The starting design is a 118-residue nanobody that has no reliable modelled position on its target, the Glc operon protein GlcG from Actinomycetes (possibly one domain of it). All structures and binding outcomes here are computed predictions, with nothing measured in an assay.

Target sequence: MHGLGLDGARLIIDAALDAARAAGIRVSCCVVDAAGDEIAGIRMDGAPWFTCGVARSKARTAARMGVDSAVVAGIKADHPELVTLIDGQLPFDVTTLPGGVVIRDGQAVAGAVGVSGAHPDQDVAVARAGVDAWLGR

Starting nanobody: QVQLVESGGGLVQPGGSLRLSCAASGFIFSEYLMNWYRQVPGQGLEWVTSISRGGKTEYADSVKGRFTVSRDNPKSTVSLQMNSLKPEDTGVYYCMALNLGRNGWEHWGQGTQVTVSS

Predicted structure:
């Protein structure tokens, strides 16, 4: 019965920010619902201007593809025509950049988190910290 | 195979200058936003500057007026001219290439050490 809403997005963002500060990095973080519509987003002071849009693209891709954005790179390698067709049907550009992490409530996609601003592994780790905080609520 | 190779780092006295270079291969360089980051001892990874595909530049406040980023698309290189260097500029400088399009990709170099010390 618990969908992802504003309170959940704020919890996710706070946990992601704590993880980014602990790692000494500056990022943007975006939380979207299952449709890929933005619920909330932030840019840390010192994070580059382009990170807001990149974080959003990662989140939207993960939510609409139903897999972490890093996984989309492998799907594209195996099935490039399918990814092209899917991308053409979406109102945003699909990305293969790591840092978009799906939020699941059981089997269902509840939404996604996107993080941009550091090395790909760090972006994923920060996004994962946010998702884990929501799952542990 | 994508490669980004930084060079030009070294030891320099405060007030000195260095010019970093990043040679790129294995991708269409002109399609990428190019970035410089630095890992400062004890402070984590810090964004330094970006240069867009069209040459538009942005700088962190801490380096504005002292550093100049440039790119040479035919040679697939991005450069960072660092003037009036301070001990606070000490760190490992990384080149990072980012494609913001639908086939987005992020590539990092191995870094080059810059040490500003008496």
């Amino acid at each position: 019965m618990h969908g992802l809403g504003l309170d959940g997005a704020r919890l996710i963002i706070d946990a992601a920010l704590d993880a980014a500060r602990a790692a000494g990095i500056r990022v943007s973080c975006c939380v979207v619902d299952a449709a890929g519509d933005e619920i909330a987003g932030i840019r840390m002071d010192g994070a580059p201007w382009f990170t807001c849009g990149v974080a959003r693209s990662k989140a939207r891709t993960a939510a609409r593809m139903g897999v972490d954005s890093a996984v989309v790179a492998g799907i594209k390698a195996d099935h490039p025509e399918l990814v092209t067709l899917i991308d053409g049907q979406l109102p945003f550009d699909v990305t293969t950049l790591p840092g978009g992490v799906v939020i699941r409530d059981g089997q269902a996609v509840a939404g996604a988190v996107g993080v941009s601003g550091a090395h790909p592994d760090q972006d994923v780790a920060v996004a994962r910290a946010g998702v884990d905080a929501w799952l542990g609520r | 195979q994508v490669q980004l190779v930084e060079s030009g780092g070294g030891l320099v006295q405060p007030g000195g200058s260095l010019r970093l270079s990043c040679a790129a291969s294995g991708f269409i360089f002109s399609e990428y936003l190019m970035n410089w980051y630095r890992q400062v001892p004890g402070q984590g990874l810090e964004w330094v500057t970006s240069i867009s595909r069209g040459g538009k530049t942005e700088y962190a406040d801490s380096v504005k007026g002292r550093f100049t980023v440039s790119r040479d698309n035919p040679k697939s290189t991005v450069s960072l001219q660092m003037n009036s260097l301070k001990p606070e500029d000490t760190g490992v400088y990384y080149c990072m290439a980012l494609n913001l399009g639908r086939n987005g990709w992020e590539h990092w170099g191995q870094g080059t050490q810059v040490t500003v010390s008496s």

Numbering runs sequentially along each chain rather than by an antibody scheme. Each trial makes one replacement in the template, meaning the best design so far.

The first trial puts alanine in place of Gly104 in the binder's CDR3, where the unsettled pose leaves glycine without assignable contacts. With alanine, the binder is expected to bind more tightly, and this becomes the template. Ala104 makes a backbone hydrogen bond to target Thr96 and rests against target Leu97. The methyl group may both restrain the loop and supply a small hydrophobic contact.

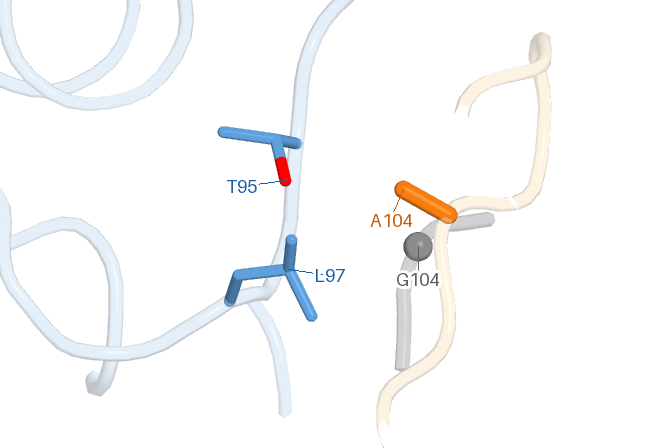
Alanine (orange) in place of Gly104 (gray), with target Thr95 and Leu97 in blue. Dashes in these pictures mark polar contacts in a single prediction; the text counts only contacts that most of the models share.

Next comes alanine in place of Trp105, a CDR3 residue that only grazes target Leu97. The predicted effect on binding is strongly positive, and the replacement is kept. Alanine grazes the same leucine, so no new contact explains the gain. Possibly the bulky indole hinders the loop's fit while contributing little itself.

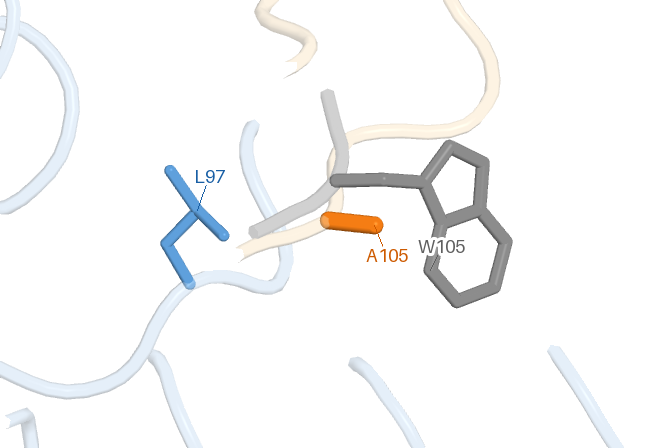
Alanine in place of Trp105, with target Leu97.

Arginine in place of Asn99 changes a CDR3 position with no lasting target contact. In the model this renders the binder stickier, and it joins the template. Arg99 has no steady partner either, but binder Arg102 now lies against target Asp87, while binder Glu58 and Leu100 lose their packing against target Trp49 and Val54, respectively. The benefit looks indirect, perhaps through a shift of the loop.

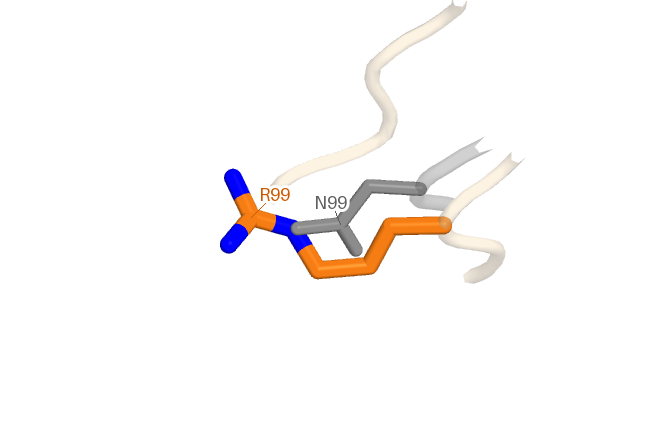
Arginine in place of Asn99, with no target residue near enough to draw.

Leucine in place of Glu31 alters a CDR1 residue that does not engage the target. The predicted binding outlook is neutral, so the template stays. Leucine also finds no partner. Binder Glu58 and Glu106 gain packing against target Trp49 and Pro120, while hydrogen bonds from binder Leu45 to target Gly24 and binder Asn103 to target Lys76 disappear. These changes may cancel out.

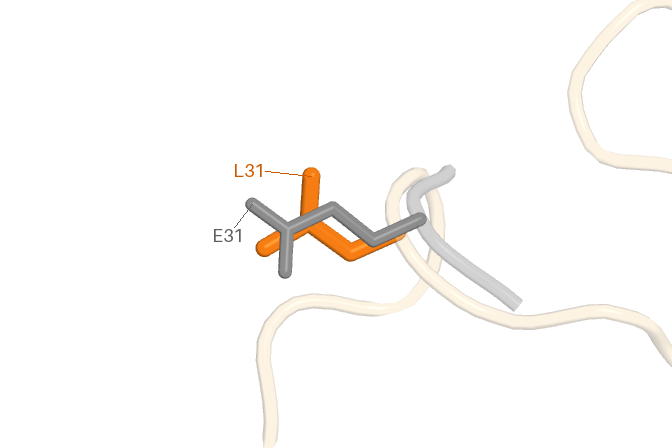
Leucine in place of Glu31, with no target residue within drawing range.

Threonine in place of Ile28 changes another CDR1 residue without a stable contact. It leaves predicted binding essentially unchanged and is not adopted. Thr28 stays off the target too, which probably explains the tolerance. Binder Glu106 picks up target Pro120, and the backbone hydrogen bond between binder Leu45 and target Gly24 is lost.

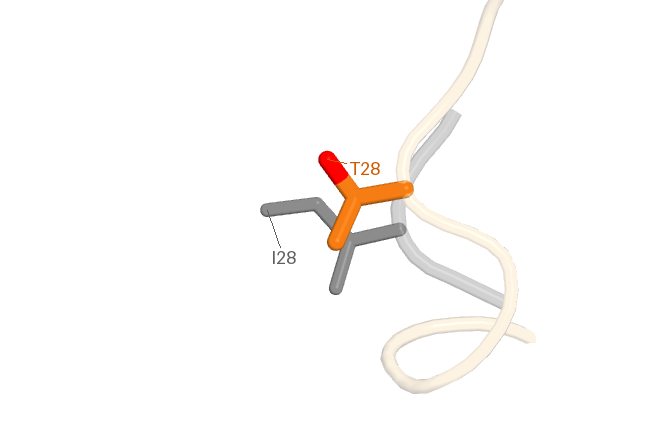
Threonine in place of Ile28, with no target residue close enough to show.

Glutamine in place of Arg102 removes a CDR3 side chain that leans on target Asp87 and forms salt bridges with target Asp87 and Asp93. The binder is expected to bind less tightly, so arginine stays. Glutamine still touches Asp87 and hydrogen bonds to it and to target Thr84. Neutral hydrogen bonds apparently cannot substitute for charge pairing at this acidic patch.

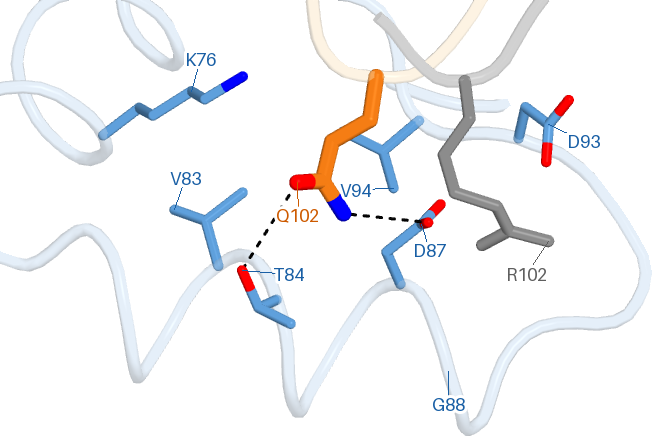
Glutamine in place of Arg102, with target residues including Thr84, Asp87 and Asp93.

Serine in place of Leu33 changes a CDR1 residue that sits against target Phe50. The computed effect on binding is strongly negative, and leucine is retained. Serine holds no steady contact, probably because it is too short and polar to cover the aromatic ring.

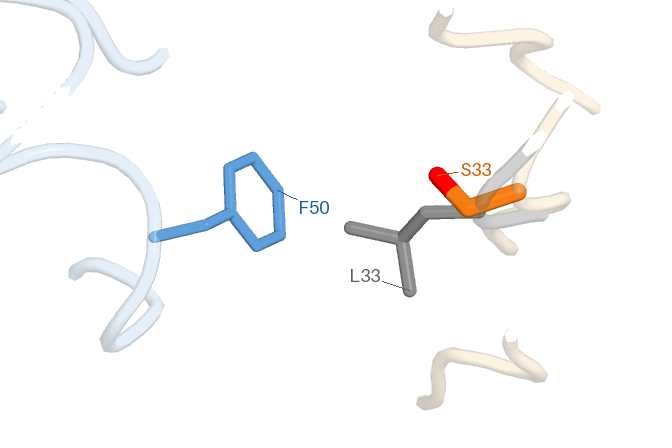
Serine in place of Leu33, with target Phe50.

Aspartate in place of Gly54 adds a side chain at a CDR2 position with no persistent target contact. The modelled binder becomes stickier, and the replacement is carried forward. Asp54 does not engage the target either. Binder Glu106 gains packing against target Pro120, and binder Leu45 loses its backbone bond to target Gly24. The same exchange accompanies the neutral replacement at position 28, so the contacts do not explain this gain.

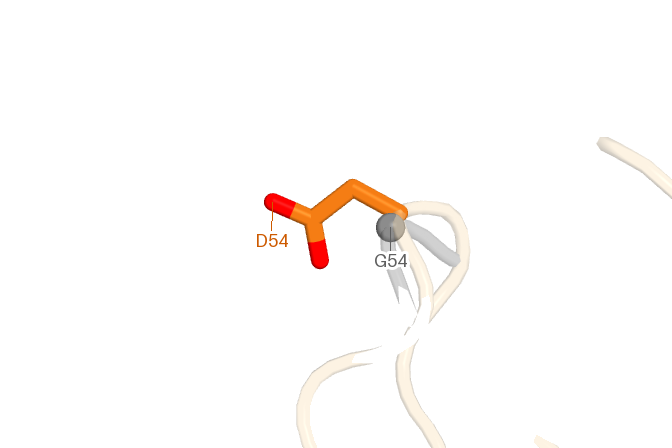
Aspartate in place of Gly54, with no target residue near enough to appear.

Glycine in place of Leu100 strips away a CDR3 side chain that just brushes target Trp49 and Val54. The predicted outlook is negative, and the template stands. Glycine loses those light contacts, although binder Arg102 gains a backbone hydrogen bond to target Lys76. Less hydrophobic cover or a floppier loop could account for the cost.

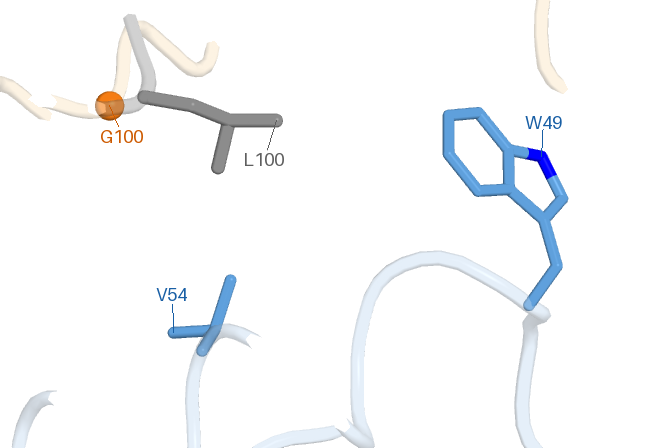
Glycine in place of Leu100, with target Trp49 and Val54.

Lysine in place of Arg102 revisits a residue that now both packs against and forms salt bridges with target Asp87 and Asp93. Computed binding is about unchanged, and the template keeps arginine. Lysine preserves both salt bridges, though it packs only against Asp93. Taken with the glutamine result, this suggests that positive charge matters more here than exact shape.

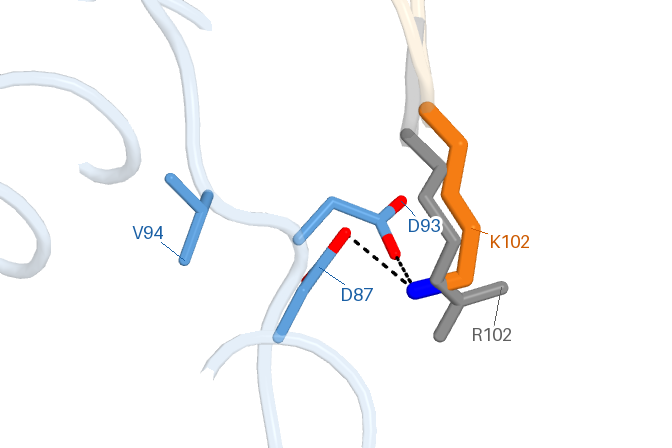
Lysine in place of Arg102, with target Asp87, Asp93 and Val94.

Lysine in place of Glu106 reverses the charge of a CDR3 residue resting on target Pro120. The binder is expected to bind much less tightly, so the replacement is dropped. Lysine hydrogen bonds to the backbone of target Ala118 and forms a salt bridge with target Asp123, while binder Leu45 and Glu58 gain hydrogen bonds to target Gly24 and Trp49. However, binder Leu33 comes off target Trp49, binder Leu45 comes off target His119, and binder Tyr37 loses its bond to the backbone of target Gly117. The new polar contacts seem to come at the expense of the wider fit.

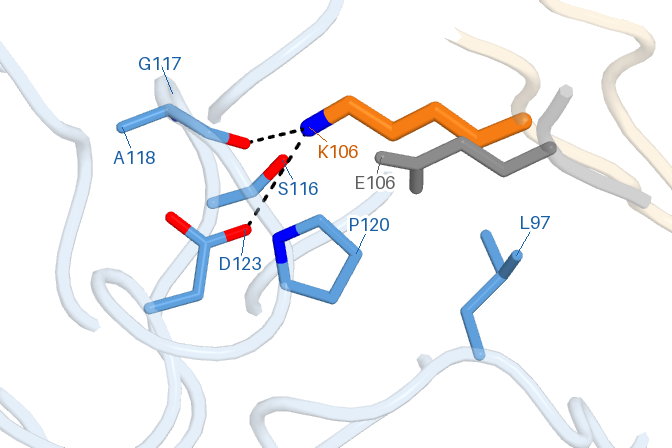
Lysine in place of Glu106, with target residues including Gly117, Ala118, Pro120 and Asp123.

Aspartate in place of Asn103 changes a CDR3 residue that hydrogen bonds to target Lys76. The predicted effect is neutral, and asparagine stays. Aspartate forms a salt bridge with the same lysine, but the cost of taking water away from a charged group may offset that attraction.

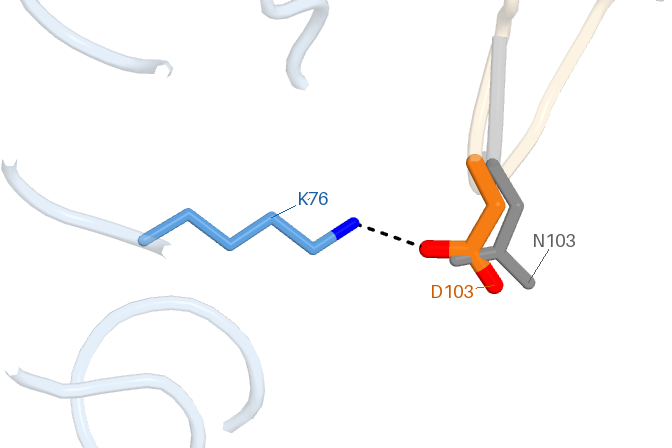
Aspartate in place of Asn103, with target Lys76.

Phenylalanine in place of Leu98 enlarges a CDR3 side chain that touches target Phe50. In the model this makes the binder less sticky, and it is not kept. The ring reaches target Val54 and Leu97 as well as Phe50, so wider contact alone does not help. It may crowd a space better suited to leucine.

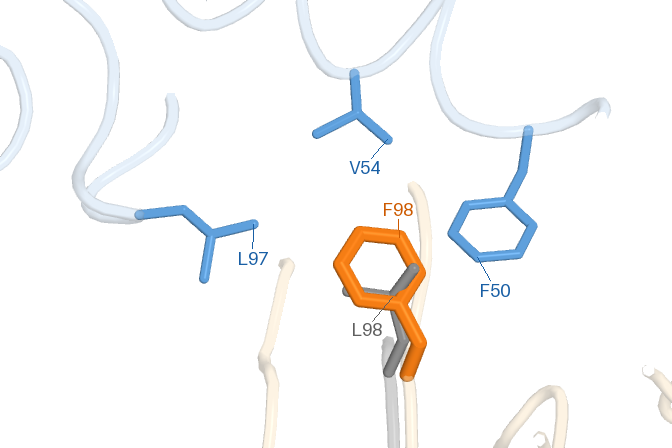
Phenylalanine in place of Leu98, with target Phe50, Val54 and Leu97.

Isoleucine in place of Leu98 moves the branch point of that same neighbour of target Phe50. The modelled outlook is neutral, and the template is unchanged. Isoleucine keeps the Phe50 contact, consistent with a preference for a medium-sized aliphatic side chain.

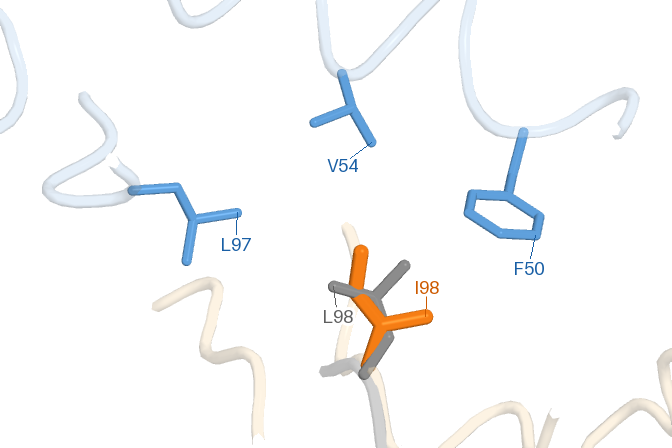
Isoleucine in place of Leu98, with target Phe50, Val54 and Leu97.

Aspartate in place of Glu106 shortens the side chain lying against target Pro120. It weakens predicted binding, so glutamate remains. Aspartate settles against target Leu97 instead, and negative charge alone appears insufficient. Both replacements here give up the Pro120 contact, which suggests that glutamate's reach and charge together position it.

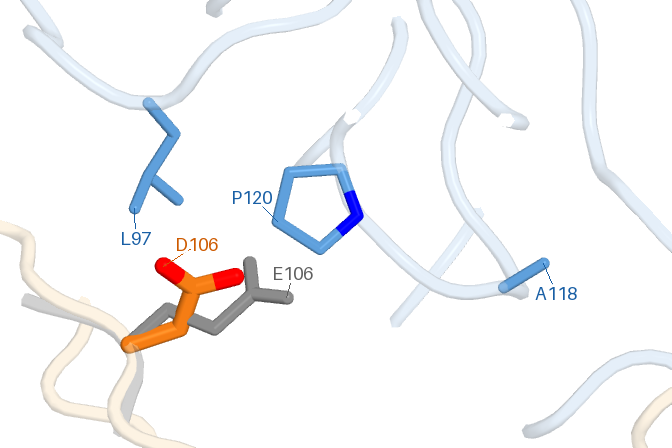
Aspartate in place of Glu106, with target Leu97, Ala118 and Pro120.

The best design overall carries aspartate in place of Gly54, arginine in place of Asn99, and alanine in place of both Gly104 and Trp105. It is predicted to bind far better than the start, with a confidently modelled interface.

Final nanobody: QVQLVESGGGLVQPGGSLRLSCAASGFIFSEYLMNWYRQVPGQGLEWVTSISRDGKTEYADSVKGRFTVSRDNPKSTVSLQMNSLKPEDTGVYYCMALRLGRNAAEHWGQGTQVTVSS

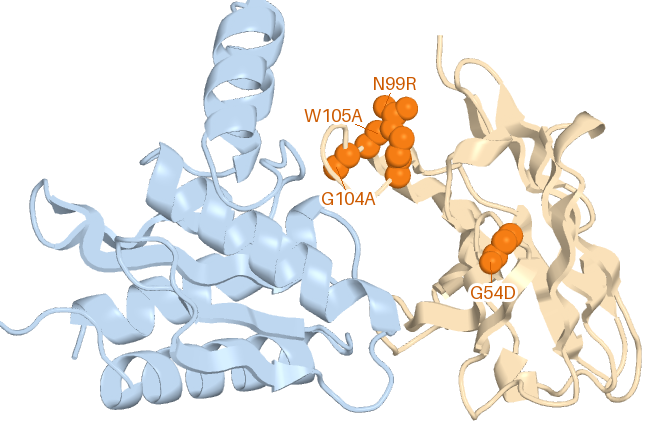
The whole final complex, with the target pale blue, the binder pale orange and side chains that differ from the start as orange spheres.

The predictions favor hydrophobic cover for target Trp49 and Phe50, with leucine at binder position 33 and leucine or isoleucine at 98, joined by binder Asn35 and Glu58. In CDR3 they favor keeping Leu100, with arginine or lysine at 102 for target Asp87 and Asp93, asparagine or aspartate at 103 for target Lys76, alanines at 104 and 105 beside target Leu97, and glutamate at 106 against target Pro120. Binder Asp54 and Arg99 appear to help indirectly.

The binder's framework also takes part, although no replacement tests it: Trp47 meets target Pro48, while Tyr37, Leu45 and Trp108 engage the target stretch from Gly117 to Pro120. In the binder, the predictions argue against serine at 33, an aromatic ring at 98 or 105, glycine at 100 or 104, losing the charge at 102, and shortening the side chain or reversing its charge at 106.